# Supplementary Note: Residue Swaps in a Minibinder for a Hemerythrin-like Domain Protein

The target is a hemerythrin-like domain-containing protein from *Caenispirillum salinarum*. Proteins of this family are typically helical bundles that hold an iron centre. The binder is a minibinder of 94 residues. Every structure and every outcome below is computed, a model's own scoring of the modelled interface, and no binding has been measured.

Target sequence: MSQDVYELMRRDHAFILAGIEQILEHTNGDTARRVKHFRDVKQTFDTLQNFEEQEFYPAARRATGLDAEIDDDMEALDEARGILTSMDGLSPESSEFMEAAQRLHANFRWHADHEERALWNQAKEKLPHETVQKLGDEYARRKGLPLT

Starting binder sequence: MKLDDDMYNLKDRKKGLVVRGPLSYGGKYYVQVRSKNKEIFEEAKKILEKNGFRDYKEVHQRGALYLYFIFDRREDFERAIDVLEEFVEELSKR

The two are predicted to dock like this:
Amino acid sequence: MSQDVYELMRRDHAFILAGIEQILEHTNGDTARRVKHFRDVKQTFDTLQNFEEQEFYPAARRATGLDAEIDDDMEALDEARGILTSMDGLSPESSEFMEAAQRLHANFRWHADHEERALWNQAKEKLPHETVQKLGDEYARRKGLPLT
Amino acid sequence: MKLDDDMYNLKDRKKGLVVRGPLSYGGKYYVQVRSKNKEIFEEAKKILEKNGFRDYKEVHQRGALYLYFIFDRREDFERAIDVLEEFVEELSKR
């Protein structure tokens, strides 16, 4: 049984947002916890962005023709990537790191909400069932999840 | 462009200005102003500063210019959005 690609992506949207929120809520200089959450966010974001750009968006574009909406979602991913890259060069103890985490949260929350609202309803309607199953299997594989 | 409770999106893509009013989190309200057009970006910045909005972070990233505001009060967020809506409406008439 294939995993639901939309549920997998929604879970990763939630995981990324929760991880950023953990960074923002640790105000007492707990650097090790910030580093852990930042690493987990980056890893999950990398997997999500690569999957969406290599597999999901090409399929959704062919099925829906929603070029502008997909371009907006890709732009937001690129913006989030830039913020993440900038954070690699910042001390996790710094106010600059925390400010970047705030911007990352706002940017990624916008991306997740826009994609779920503007794209997924049409993608669910237009993508063939077999294509959705293949996408779910591929995302699960990239995540290291069991395929059923 | 209508403002909803959790997300705001105001665009003039032809003049290269995007305003995204993000989500409240932790009792704070976030606004992003983005442009790849330096003249338009500086105009937006000046209008915001004229209206008392000076506590921002300016970021240059991947060929775009950004202003990030974080407000503690919804009223301040709403005032900033009103200023930006007027600016975007003016831009649309150029």

The site lies on target helices and has two characters. One side is acidic, with D72, E75, D78 and E79. The other is mixed: W110 offers a broad aromatic surface, H105 and A106 sit nearby, and R103, R109 and R117 bring positive charge. E21, L24 and E25 line a further edge.

The starting binder meets the acidic side with K11, R13, R20 and R34. Its M7 and N9 lie against W110, Y25 sits among E21, L24, E25 and H105, and D4 pairs with R117. In each round, swaps are made on the incumbent, the best design so far, and the result is compared with it.

## The strand facing R103 and R109

The first round makes one swap, Y68R. In the event of Y68R, affinity for the target will probably decrease, so the incumbent stays. In the incumbent, the binder's Y68 lies against the target's R103. The model finds no reliable placement for R68, so its new contacts are unknown. A plausible reason for the loss is that arginine brings positive charge towards a target residue that is already positive.

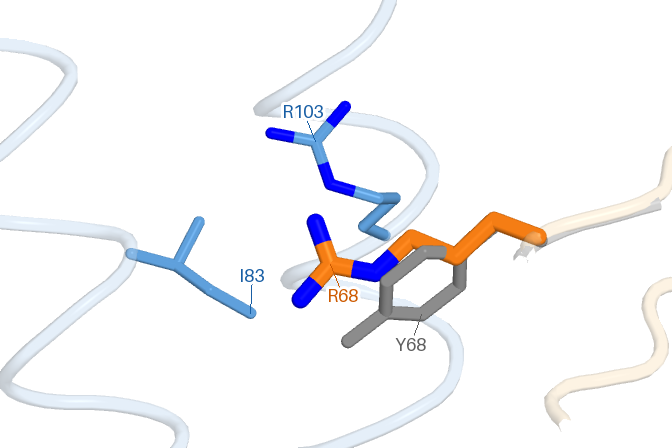
Y68R laid onto the earlier design's pose near target residues I83 and R103, with the old side chain gray, the new one orange and the target blue. Here and below, any dashes link polar atoms that lie close in one sampled model; the text goes by what most predictions agree on, which may be fewer bonds.

The next round joins L23F + R34E + Y68E. This combination seems to hurt predicted binding, and it is set aside. Before the swaps, L23 rests on the target's R109, R34 forms salt bridges with E75 and E79, and Y68 covers R103. None of the three replacements settles into a trustworthy position. R34E puts negative charge where the target is already negative, which probably contributes, but the round cannot divide the blame.

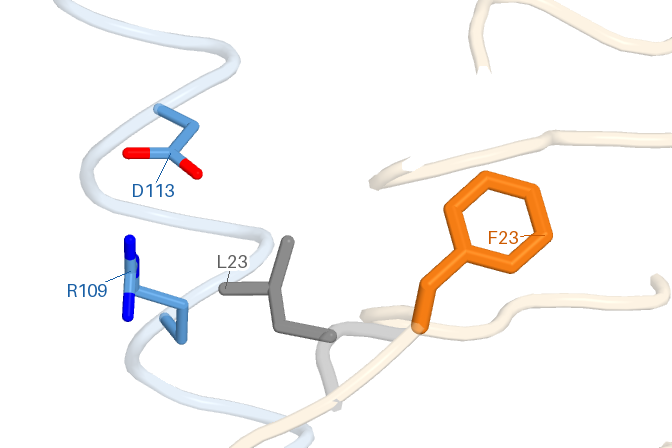
L23F laid onto the earlier design's pose near target residues R109 and D113.

## W110 and the pocket around Y25

M7D comes next, alone. Per the model, M7D probably does not alter affinity for the target, and the incumbent is kept. M7 packs against the target's W110 and D113, whereas D7 sits close to D113 with the same negative charge. The binder's D4 also loses its salt bridge with R117 and R20 loses one with E75, while L23 gains contact with A106. These changes look mostly unfavorable, so the contacts do not explain the tie.

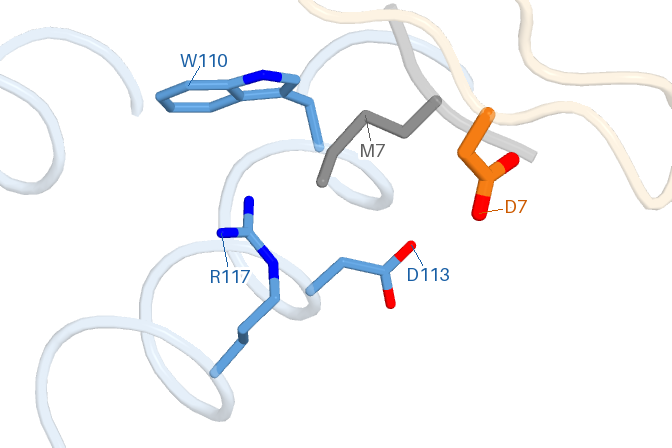
M7D near target residues W110, D113 and R117.

The following round combines N9W + Y25N + Q61K. Here the trio is predicted to lower binding by a wide margin, and the incumbent remains. N9 had packed on the target's W110. Y25 had packed among E21, L24, E25 and H105, with a hydrogen bond to E25. Q61 had bonded to the backbone of E79 and I83 while resting on G82. No dependable pose emerges for the new residues. Asparagine is smaller than tyrosine and has no ring to fill the pocket, a possible factor, though the three effects cannot be separated.

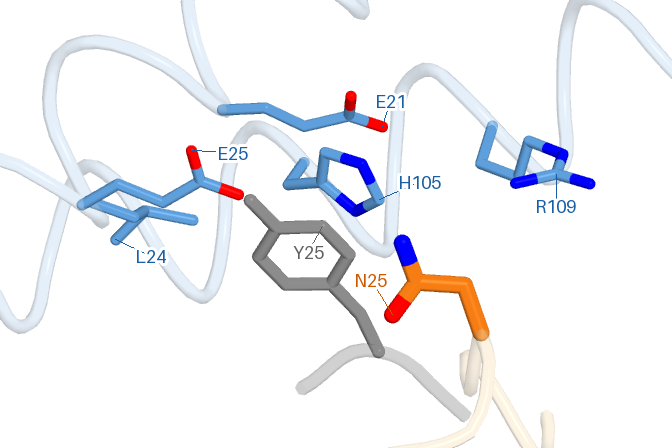
Y25N laid onto the earlier design's pose near target residues E21, L24, E25, H105 and R109.

## The acidic pair, E75 and E79

The swap now is Q32R. Against the incumbent, Q32R likely wins on binding, and by a large margin, so it is carried forward. Q32 only grazes the target's E79 and N107, while R32 forms salt bridges with both E75 and E79. Nearby binder residues shift: R20 trades its salt bridge with E79 for one with D72, R34 gives up its own with E79 but packs on E75, and Y68 gains a hydrogen bond to E79. The likeliest reason for the gain is a positive charge placed beside two negative ones.

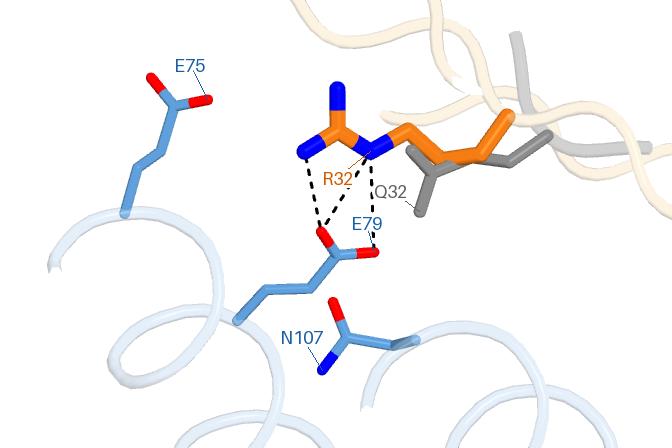
Q32R near target residues E75, E79 and N107.

## Back to the pocket by H105

With R32 in place, a round tests D4R + Y25W + Y30T. The predicted consequence is that binding worsens, and the swaps are dropped. R4 loses the salt bridge with the target's R117 and comes only loosely near D113. W25 still fills the space by E21, L24, E25 and H105, and its backbone bonds to Q102, but the hydrogen bond to E25 is gone. T30 keeps A106 and loses Q102. Reversing the charge beside R117 is one plausible cost, and the smaller residue at position 30 is another.

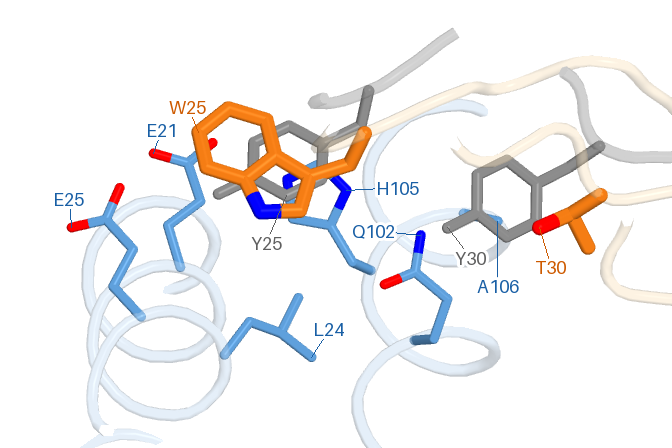
Y25W and Y30T near target residues E21, L24, E25, Q102, H105 and A106.

Next, Y25F stands alone. In the event of Y25F, affinity for the target will probably stay put, and the incumbent is unchanged. F25 keeps the packing on the target's E21, L24 and H105 and gives up only the hydrogen bond to E25. The inference is that the aromatic ring matters more here than the hydroxyl.

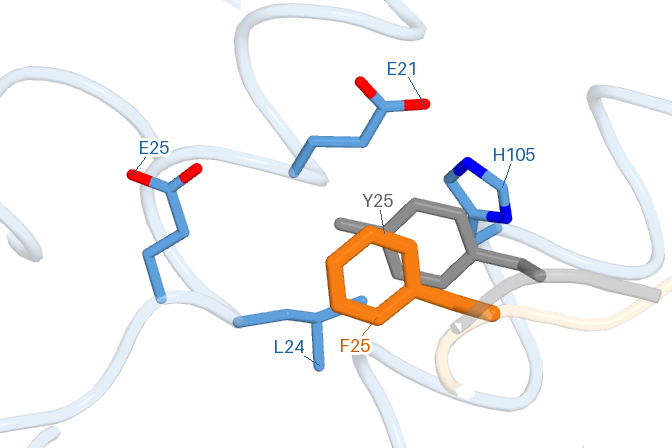
Y25F near target residues E21, L24, E25 and H105.

## The outer edges, at R103 and H114

K57M is the next swap. It seems not to matter for predicted binding, so the incumbent stands. K57 hardly meets the target's E99 and R103, while M57 packs on both. The added contact brings no predicted gain, perhaps because the lysine's charge, which could suit E99, is lost in exchange.

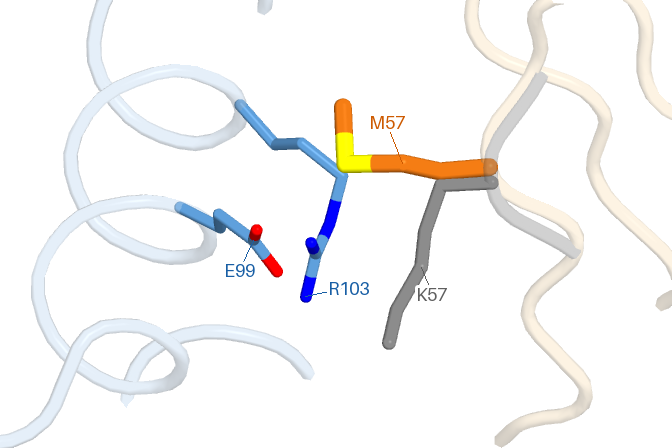
K57M near target residues E99 and R103.

At another edge, the swap is L3V. Per the model, L3V probably does not alter affinity for the target, and it is not adopted. L3 packs on the target's W110 and H114. The shorter V3 leaves W110 and only brushes H114. This contact appears to be one the interface can spare.

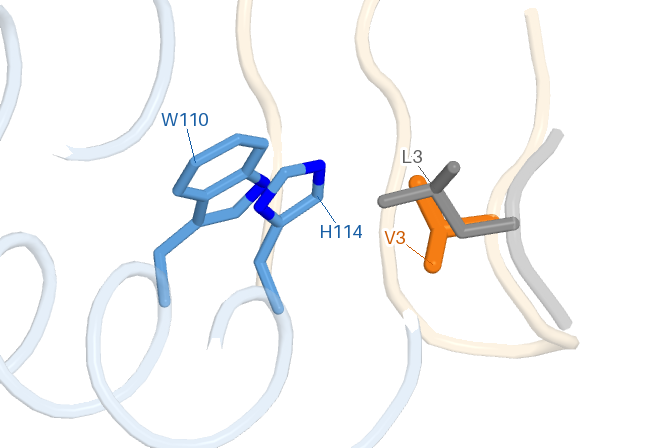
L3V near target residues W110 and H114.

## The acidic side, from E75 to G82

A combined round brings V18S + Y25F + I70L. Here the three together are predicted to raise binding, and they become part of the incumbent. V18 barely reaches the target's E75, whereas S18 makes a hydrogen bond to it. F25 again keeps its packing and loses the bond to E25, and L70 touches Q102 as lightly as I70 did. Elsewhere, K11 gains a salt bridge with E75, while R13 loses one with E75 and R20 one with D72. Since Y25F alone was neutral, the gain more likely comes from V18S, I70L or the combination. The new polar contact at E75 is the clearest candidate.

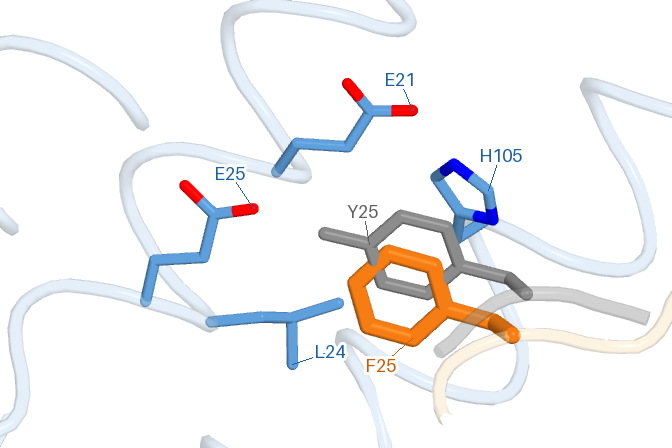
Y25F, as part of the combined round, near target residues E21, L24, E25 and H105.

The next swap is Y66R. Against the incumbent, Y66R likely loses on binding, and Y66 is retained. Y66 packs on the target's E79. R66 does the same and adds salt bridges with E75 and E79, yet K11 and S18 let go of E75 and N9 loses its hydrogen bond to D72. The probable lesson is that another arginine in this crowded patch displaces useful partners instead of adding to them.

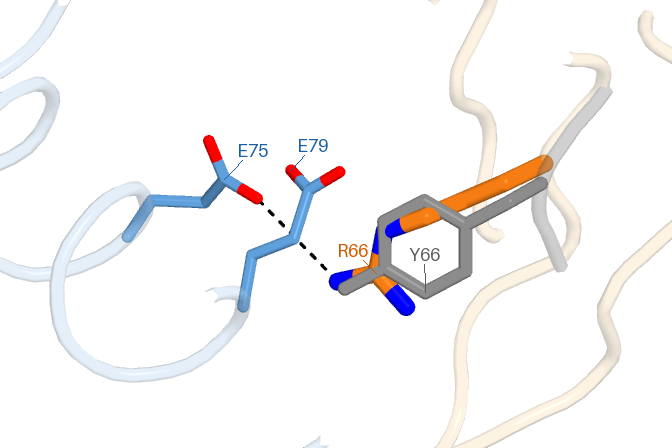
Y66R near target residues E75 and E79.

Then comes S18I + F41Y + R62F. The predicted consequence is that binding worsens greatly, and the incumbent is kept. I18 has no steady contact with the target, so the hydrogen bond to E75 disappears. Position 41 makes no steady contact before or after. R62 had packed on D78, R81 and G82 with a salt bridge to D78, and F62 keeps only the packing on D78. Losing polar and charged partners on an acidic surface is a reasonable explanation, but the shares of S18I and R62F remain unknown.

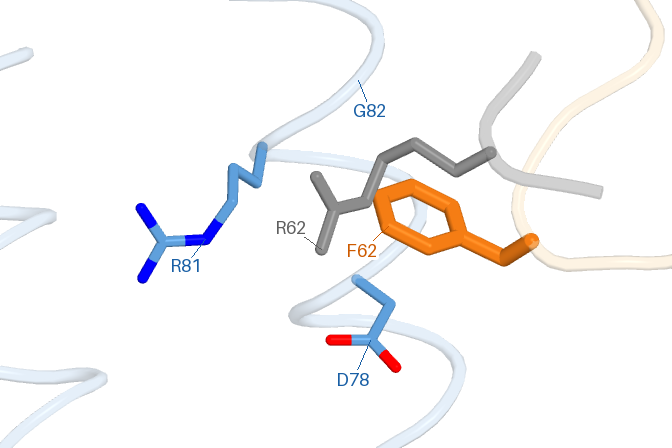
R62F near target residues D78, R81 and G82.

## The seam at A106 and W110

P22N is the next swap. In the event of P22N, affinity for the target will probably increase, and N22 is carried forward. In the incumbent, P22 has no steady contact. N22's side chain bonds to the backbone of the target's A106, and the residue also packs on W110. Around it, the backbones of Y8 and L23 gain hydrogen bonds to W110 and R109, and M7 reaches H114, although L3 and L23 move off W110. A likely reason is that asparagine offers a polar side chain where proline has none.

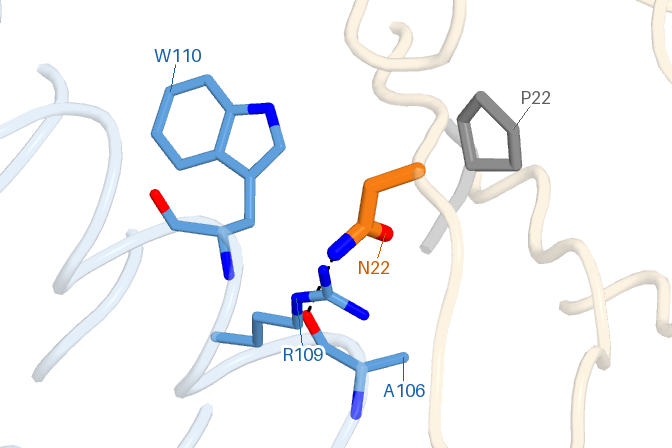
P22N near target residues A106, R109 and W110.

The following round tries R20I. This swap seems not to matter for predicted binding, and R20 stays. R20 has a salt bridge with the target's E75, a hydrogen bond to the backbone of D72, and packing on W110. I20 keeps only the packing. The tie may reflect the other positive binder residues, K11, R32 and R34, that still serve E75.

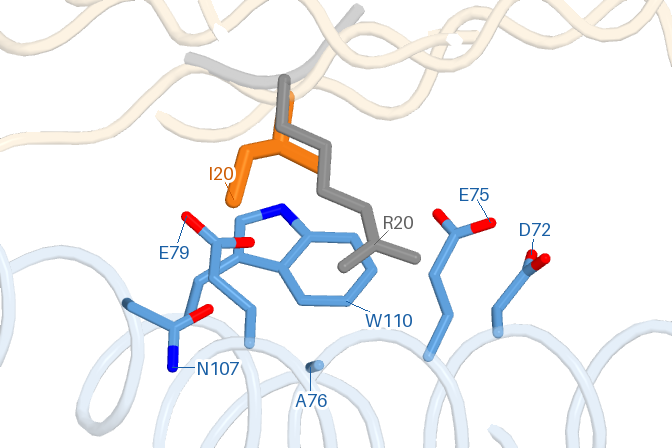
R20I near target residues D72, E75, A76, E79, N107 and W110.

The last round combines N9D + S24N + R32M. Per the model, this set probably lowers affinity for the target, and the incumbent holds. D9 still packs on W110 but places negative charge near D72, where N9 had a hydrogen bond. N24 keeps polar contacts with Q102 and H105 but loses its bond to the backbone of A106. M32 barely meets E79, and both salt bridges of R32 are gone. Lost charge pairing probably contributes, though the round does not isolate it.

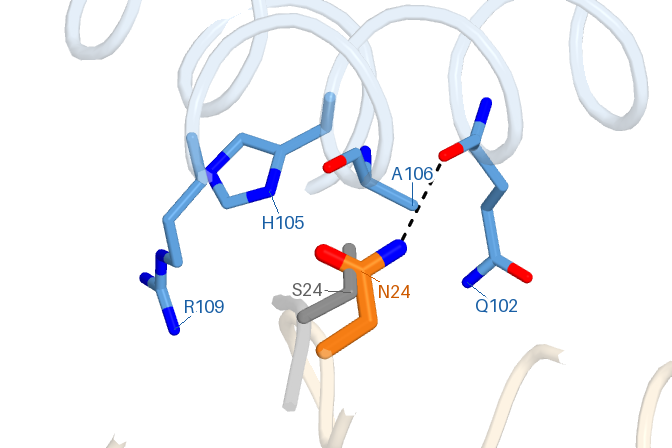
S24N near target residues Q102, H105, A106 and R109.

The best design overall is therefore the one carrying V18S, P22N, Y25F, Q32R and I70L. It is predicted to bind far better than the starting design.

Final binder sequence: MKLDDDMYNLKDRKKGLSVRGNLSFGGKYYVRVRSKNKEIFEEAKKILEKNGFRDYKEVHQRGALYLYFLFDRREDFERAIDVLEEFVEELSKR

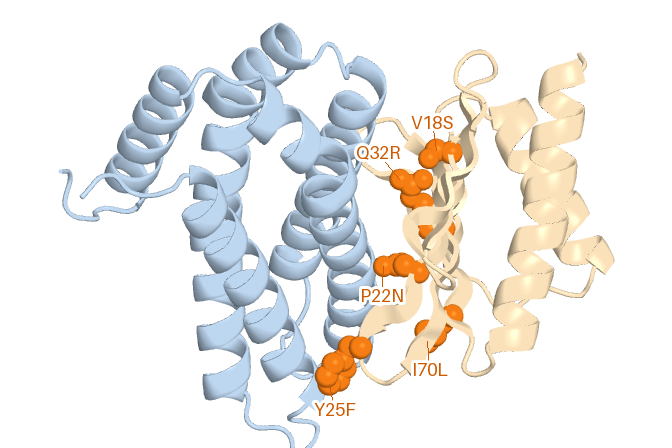
The whole final complex, target pale blue and binder pale orange, with side chains that differ from the start shown as orange spheres.

## What this target wants from a binder

The predictions favor positive charge opposite E75 and E79, and position 32 is the clearest case: arginine alone brings a large predicted gain there. More charge is not always better, since arginine at 66 is predicted to hurt and position 20 tolerates isoleucine. Tyrosine is the better-supported choice at 66 and at 68, where arginine also loses.

Position 25 favors an aromatic side chain. Phenylalanine serves as well as tyrosine, while tryptophan and asparagine appear only in losing combinations. At 22, asparagine is favored for its reach to A106 and W110. Serine at 18 looks helpful beside E75, though it was never tested alone.

More tentatively, the predictions favor keeping N9 near D72 and W110, R62 by D78, R34 by E75, and D4 by R117, since changes there occur only in losing groups. Positions 3, 7 and 57 tolerate the single swaps tried. The main things to avoid are negative charge facing the acidic side, positive charge facing R103, and the loss of the ring at 25.